Interviewer: Which surface of the target does the binder cover?

Designer: The target is a plasmid stabilization system protein from Verrucomicrobiota. The binder, a nanobody, covers a strand and neighboring helices, where hydrophobic side chains lie among charged ones. Every structure and outcome here comes from computation, not measurement.

Interviewer: The target sequence is: MGGYEVFMHLTVLESVPKSGAQRQRIMNFIRSLREKPDTPGDFLDKDTSLRVRQVKIVGDYAITYWVDAPVKAVMVVDVRLADN

The starting nanobody is: QVQLVESGGGSVQAGGSLRLSCAASGNVFVILRMGWFRQGPGKEREGVASISTDEGTTYYTDSVKGRFTISQDNAKNTIYLQMNSLKPEDTAMYFCAGRTTFTDTWDKPSEYHYWGRGTQVTVSS

Predicted structure:
């Protein structure tokens, strides 16, 4: 399902590595969600409002996102070091 | 914050060339797309060219394709606009802009968060 927009608050973007191979891998994955918004993560979680979210491990980082299909958007809501 | 500083504007005869530069400083790693906009006398600001800073994907407005080339030097946090075969209708104030989002819409000024002060390009017939 192509043509989705990916949204990410500036504070989440600031948590992505500033340079290097891990930045490239993380940003490539996030960009791919524009064309493949239904990409499954490695596991699911829920926020405080019980929205089910995908979590994808990319290198040392966990990327949390969910799909708002009615507005054709992917919301990337967290990027953080995995296993902490 | 992010600061953008353009340079390289000037006056040139039709058929000539100019190269614009835009240097970014500050928190530059949040910029996901940079681009060039231009505003001629009595006209609205329009997109000219843009480039994705991480992926290198470029877009151009139709009137400049084949004549203008956008490029980047990530080590210097700088983008360039090589303008060849200049025409009088290219006369405008050229602005560098940067955004923290990466949608396919590249030419809407309202989607850009950081702006330079502009550099004048004047092409005489």
């Amino acid at each position: 399902m192509g043509g989705y927009e990916v949204f990410m608050h500036l504070t989440v973007l600031e948590s992505v590595p500033k340079s290097g191979a891990q930045r490239q891998r993380i940003m490539n994955f996030i960009r791919s969600l524009r064309e493949k918004p239904d990409t499954p993560g490695d596991f699911l979680d829920k926020d405080t409002s019980l929205r089910v979210r995908q979590v994808k491990i990319v290198g040392d980082y966990a990327i949390t996102y969910w799909v708002d299909a009615p507005v054709k958007a992917v919301m990337v809501v967290d990027v953080r070091l995995a296993d902490n | 914050q992010v600061q953008l500083v353009e340079s390289g504007g000037g006056s040139v005869q039709a058929g000539g060339s100019l190269r614009l530069s835009c240097a970014a400083s500050g928190n530059v790693f949040v910029i996901l797309r940079m681009g060039w906009f231009r505003q001629g006398p009595g006209k609205e600001r329009e997109g000219v060219a843009s480039i994705s800073t991480d992926e290198g994907t470029t877009y151009y407005t139709d009137s400049v394709k084949g004549r203008f080339t956008i490029s980047q030097d990530n080590a210097k946090n700088t983008i360039y606009l090589q303008m060849n075969s200049l025409k009088p209708e290219d006369t405008a104030m050229y602005f560098c802009a940067g955004r923290t989002t990466f949608t396919d819409t590249w030419d809407k000024p309202s989607e850009y968060h950081y702006w330079g002060r502009g550099t004048q390009v004047t092409v005489s017939s």

Numbering runs sequentially along each chain, not by an antibody scheme. What does p.Asp54Gln do in CDR2?

Designer: The binder's Asp54 forms a salt bridge with the target's Arg23. With glutamine, predicted affinity is lower, and no reliable pose emerges. Losing the negative charge probably matters beside arginine. The starting sequence remains the working design.

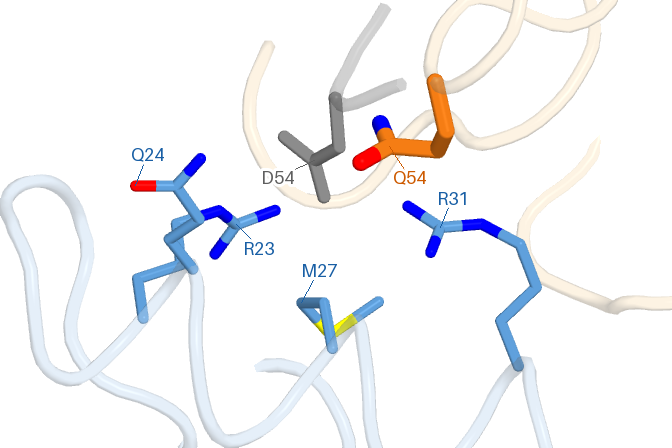
Replacement p.Asp54Gln near target Arg23, Met27 and Arg31, with the old side chain gray, the new one orange and target residues blue. Throughout, dashed lines are the polar contacts of just the one model drawn; the text goes by what most predictions agree on, which may be fewer bonds.

Interviewer: What about p.Leu32Phe, p.Phe102Asn and p.Thr103Ala together?

Designer: Leu32 rests on the target's Leu13 and Met27, Phe102 on its Val6, Met27, Ile30, Arg31 and Arg34, and Thr103 on its Glu5. The combination is computed to be unfavorable, and its placement is uncertain. Small, polar asparagine may fill the phenylalanine's site poorly, but the effects cannot be separated.

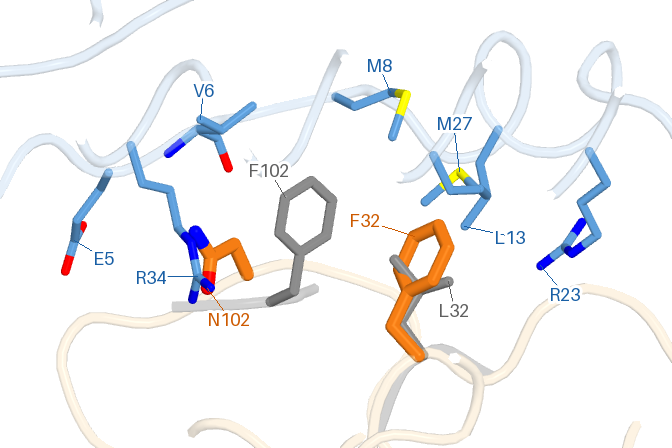
Replacements p.Phe102Asn and p.Leu32Phe, overlaid on the earlier pose, near target Val6, Leu13 and Met27.

Interviewer: And p.Thr100Leu in CDR3?

Designer: Thr100 lies against the target's Leu10. This mutant is expected to be a much stronger binder and becomes the working design. The pose shifts, putting Leu100 against the target's Phe7. In CDR1, Val28 gains a backbone-to-backbone hydrogen bond with Leu10, and Phe29 leaves Lys18 and Arg23 for Phe7 and Met8, while Leu32 loses Leu13. Leucine plausibly suits the aromatic ring and favors this new seating.

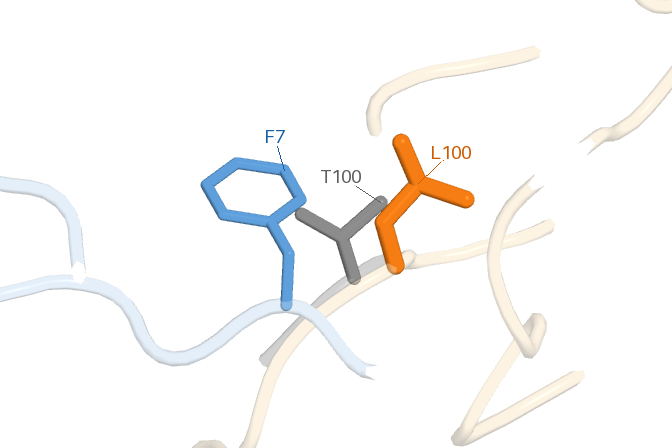
Replacement p.Thr100Leu beside target Phe7, with the old binder overlaid.

Interviewer: How do p.Val28Trp and p.Thr103Gln fare?

Designer: Val28 makes that backbone bond, while Thr103 now only grazes the target's Arg34. Predicted affinity is far lower, with no dependable pose. Bulky tryptophan might disturb the backbone pairing, though glutamine could contribute.

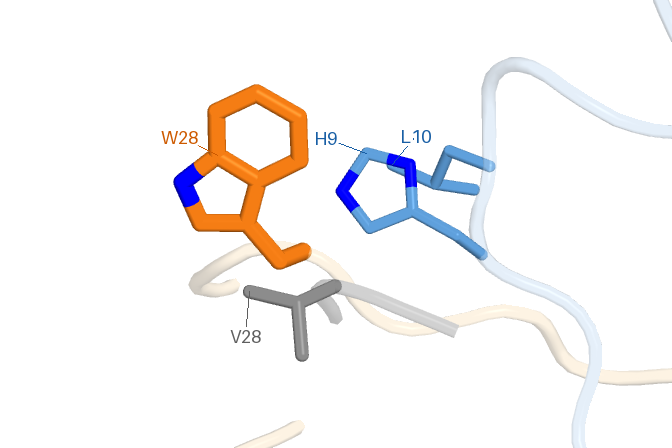
Replacement p.Val28Trp, overlaid on the earlier pose, near target His9 and Leu10.

Interviewer: Take p.Val28Gly, p.Arg33Thr and p.Leu100Asp.

Designer: Val28 pairs with the target's Leu10, Arg33 has no stable contact, and Leu100 touches the target's Phe7. The set is predicted to be strongly deleterious, and the binder finds no clear position. Aspartate would put charge against a hydrophobic ring, and glycine could loosen CDR1.

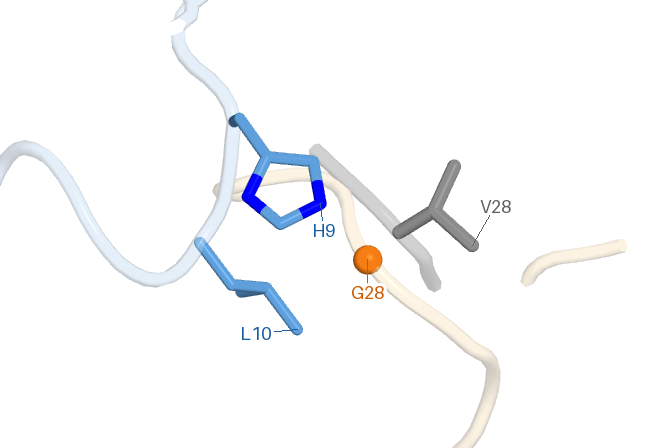
Replacement p.Val28Gly, overlaid on the earlier pose, beside target His9 and Leu10.

Interviewer: What happens with p.Val30Ile, p.Asp54Ile and p.Thr101Ile?

Designer: Val30 bonds backbone to backbone with the target's Met8 and nestles against Met8, Leu10 and Leu13. Asp54 now touches Leu13 and Met27, hydrogen-bonds to Arg23 through backbone, and forms a salt bridge with Arg31. Thr101 hydrogen-bonds to Glu5 and lies along Glu5, Val6 and Phe7. A much weaker binder is expected, and the pose is unresolved. Isoleucine supplies neither the charge nor the hydroxyl, which may explain it.

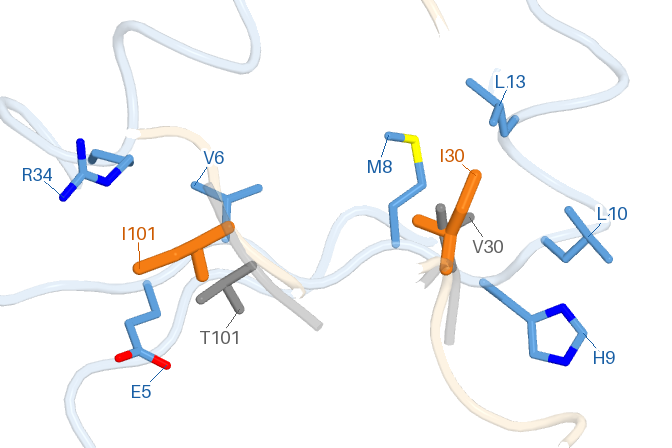
Replacements p.Val30Ile and p.Thr101Ile near target Glu5, Val6, Met8, Leu10 and Leu13.

Interviewer: And p.Val28Ala, p.Thr57Arg and p.Thr101Ser?

Designer: Val28 and Thr101 hold their bonds to the target's Leu10 and Glu5, while Thr57 has no regular partner. Predicted affinity is higher, so all three enter the working design. Ala28 keeps the backbone bond, and Arg57 finds no lasting contact. Ser101 retains Glu5 and Phe7 but releases Val6. Smaller side chains may settle more easily here, though this mutant alone cannot assign credit.

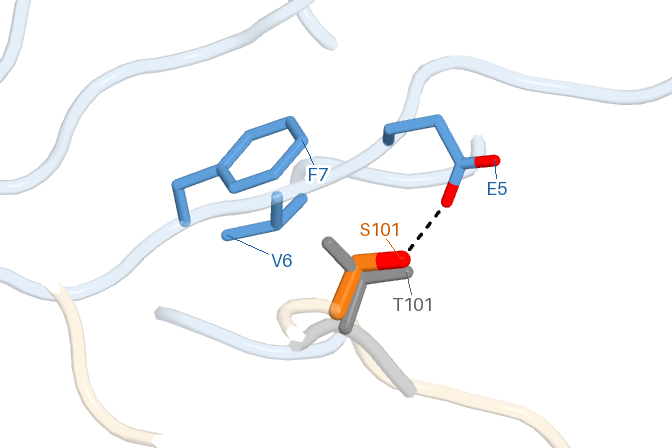
Replacement p.Thr101Ser beside target Glu5, Val6 and Phe7.

Interviewer: What does p.Val30Thr do?

Designer: Val30 sits among the target's Met8, Leu10 and Leu13. The replacement is computed to be highly unfavorable, leaving no trustworthy pose. Threonine has nearly valine's shape, so the likely cost is burying a hydroxyl among hydrophobic groups.

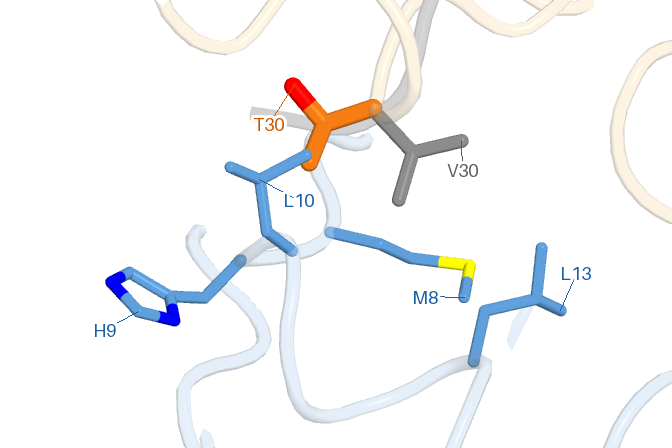
Replacement p.Val30Thr, overlaid on the earlier pose, among target Met8, Leu10 and Leu13.

Interviewer: How about p.Glu55Gly?

Designer: Glu55 forms a salt bridge with the target's Arg31. Without it, predicted affinity is much lower and the placement becomes doubtful. Glycine removes the charge and adds flexibility, and either could unsettle CDR2.

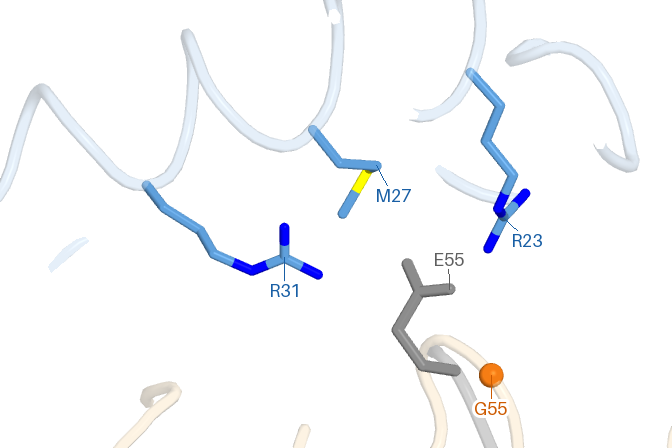
Replacement p.Glu55Gly, overlaid on the earlier pose, near target Arg23, Met27 and Arg31.

Interviewer: What of p.Asn27Ala with p.Arg99Lys?

Designer: Asn27 just brushes the target's Leu10, and Arg99 forms a salt bridge with its Glu5. The pair is predicted to be severely deleterious, with no settled pose. Lysine keeps the charge, so arginine's reach and forked tip may matter, unless losing asparagine is responsible.

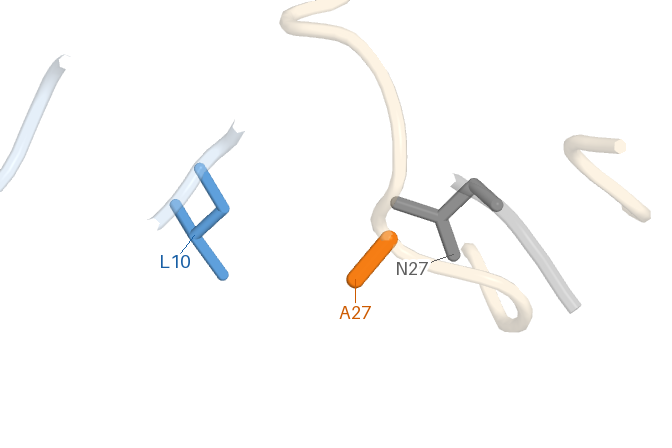
Replacement p.Asn27Ala beside target Leu10.

Interviewer: And p.Val30Ile by itself?

Designer: Val30 still has its backbone bond and its three hydrophobic partners. The mutant is expected to be a weaker binder. Ile30 preserves those contacts and also reaches the target's His9. The site seems sized for valine, and touching more residues need not mean fitting better.

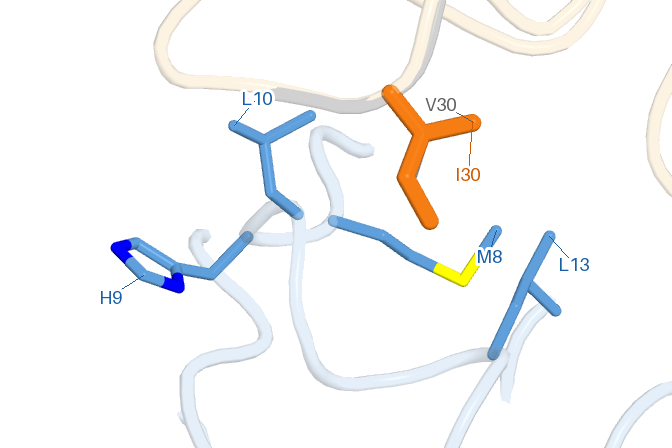
Replacement p.Val30Ile among target Met8, His9, Leu10 and Leu13.

Interviewer: Consider p.Asp54Leu and p.Asp104Lys.

Designer: Asp54 pairs with the target's Arg31, and Asp104 with its Arg34. Predicted affinity is far lower, and no convincing pose forms. Both salt bridges become impossible, and lysine would probably repel the arginine.

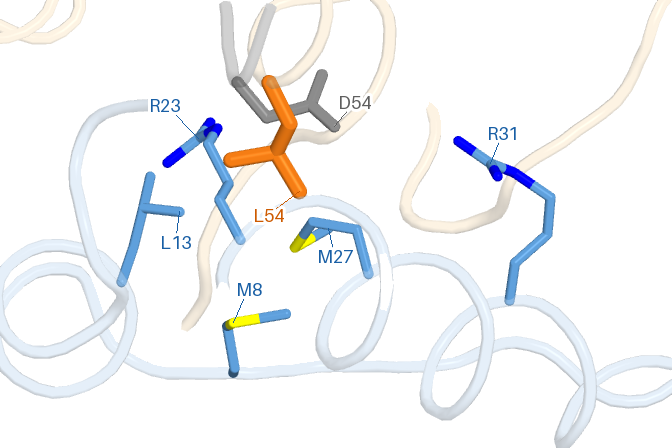
Replacement p.Asp54Leu near target Leu13, Arg23, Met27 and Arg31.

Interviewer: What about p.Arg33Lys and p.Ser52Asp?

Designer: Neither original residue touches the target consistently. Together the replacements are predicted to be beneficial, and both join the working design. Lys33 and Asp52 make no steady contact either, so contacts do not explain the gain.

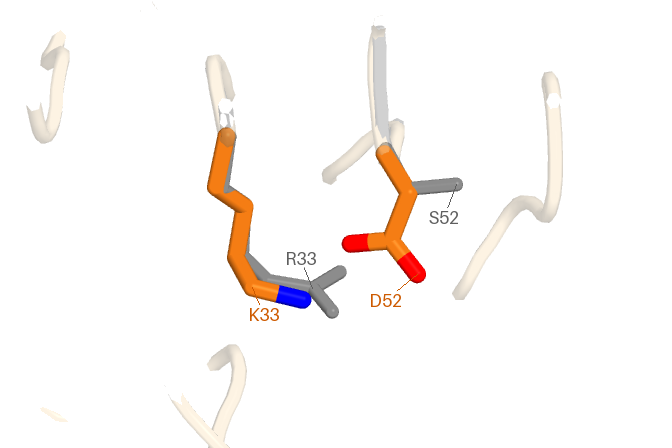
Replacements p.Arg33Lys and p.Ser52Asp, with no target residue close enough to draw.

Interviewer: How do p.Val30Asn and p.Phe102Pro turn out?

Designer: Val30 occupies its hydrophobic site, and Phe102 lies against the target's Val6, Met8, Ile30, Arg31 and Arg34. This mutant is computed to be very unfavorable, and its position is indeterminate. Asparagine brings polarity, while proline removes the aromatic ring and constrains the backbone, so both anchors may suffer.

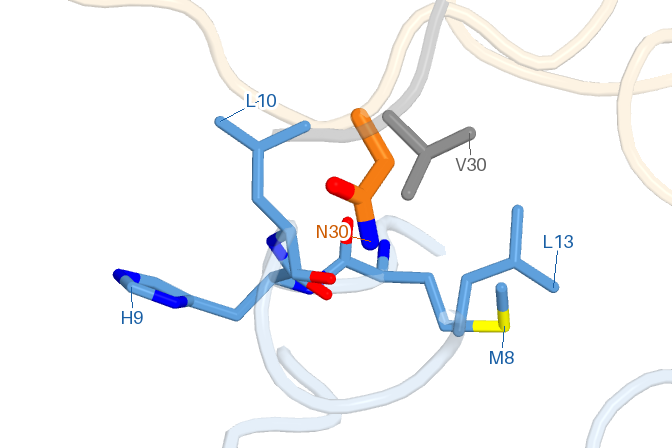
Replacement p.Val30Asn, overlaid on the earlier pose, among target Met8, Leu10 and Leu13.

Interviewer: And p.Ser101Phe?

Designer: Ser101 hydrogen-bonds to the target's Glu5 and touches Phe7. Phenylalanine is expected to make a far weaker binder, with no credible pose. It lacks the hydroxyl and is probably too large to lie against the strand.

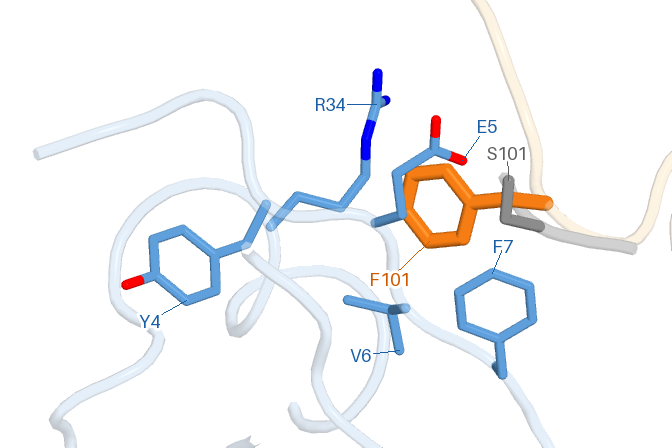
Replacement p.Ser101Phe, overlaid on the earlier pose, near target Glu5, Val6 and Phe7.

Interviewer: What does p.His113Gly do?

Designer: His113, in CDR3, has no persistent target contact. Predicted affinity is much lower with glycine, which has none either. The contacts offer no explanation, although histidine might support the loop's shape.

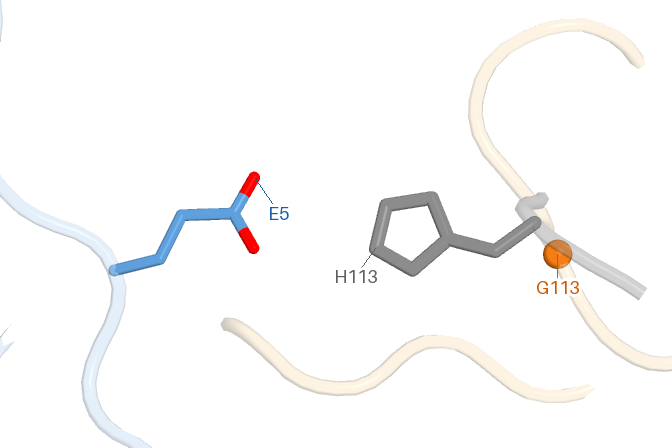
Replacement p.His113Gly with target Glu5.

Interviewer: What about p.Ala28Glu, p.Leu100Ile and p.Phe102Trp?

Designer: Ala28 bonds to the target's Leu10, Leu100 meets its Phe7, and Phe102 spans strand and helix. The combination is predicted to be deleterious. The new residues keep those contacts, and Trp102 adds the target's Met27. The binder's Asp54 loses Met27, while its Leu32 gains Met8. The larger ring may displace neighbors, but no replacement is isolated.

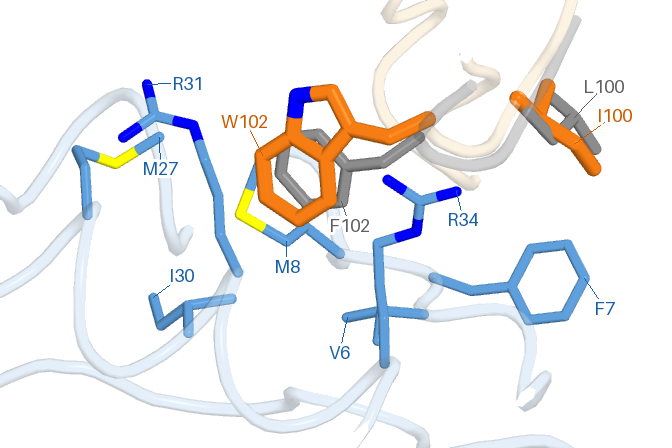
Replacements p.Phe102Trp and p.Leu100Ile near target Val6, Phe7, Met8, Met27 and Ile30.

Interviewer: And p.Ser101Thr, restoring the original residue?

Designer: Ser101 engages the target's Glu5 and Phe7. The reversal is computed to be strongly unfavorable, although Thr101 keeps both and regains Val6. Its extra methyl group may strain the fit against the strand. This suggests serine contributed to the earlier gain from three replacements.

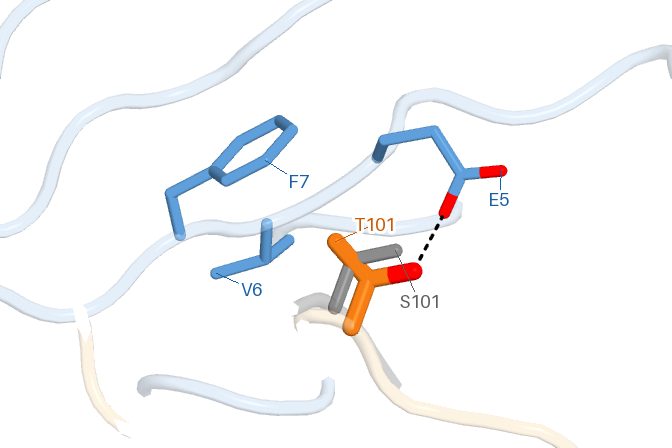
Replacement p.Ser101Thr beside target Glu5, Val6 and Phe7.

Interviewer: Which design comes out best overall?

Designer: The working design carrying p.Val28Ala, p.Arg33Lys, p.Ser52Asp, p.Thr57Arg, p.Thr100Leu and p.Thr101Ser. Its predicted affinity is far higher than the start's, and its interface is modelled with confidence.

Its sequence is: QVQLVESGGGSVQAGGSLRLSCAASGNAFVILKMGWFRQGPGKEREGVASIDTDEGRTYYTDSVKGRFTISQDNAKNTIYLQMNSLKPEDTAMYFCAGRLSFTDTWDKPSEYHYWGRGTQVTVSS

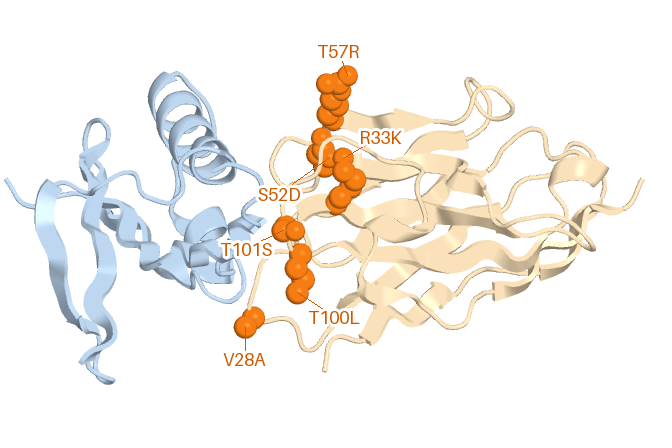
The whole final complex, with the target pale blue, the binder pale orange and side chains that differ from the start as orange spheres.

Interviewer: What does this target want from a binder?

Designer: The predictions favor backbone pairing from binder positions 28 and 30 to the target's Leu10 and Met8, with a small side chain at 28 and valine at 30. Hydrophobic packing comes from Phe29 on the target's Phe7, Met8, His9 and Met75, Leu100 on Phe7, and Phe102 between strand and helix. The binder's acidic Asp54, Glu55 and Asp104 face the target's Arg23, Arg31 and Arg34, while Arg99 and the small hydroxyl of Ser101 engage its Glu5.

They disfavor polarity or extra bulk at 30, anything larger than serine at 101, and loss of the acids at 54 and 55. Less certainly, since the replacements come in groups, they disfavor charge at 100 and swapping Phe102. They also favor keeping His113, even though it makes no steady contact with the target.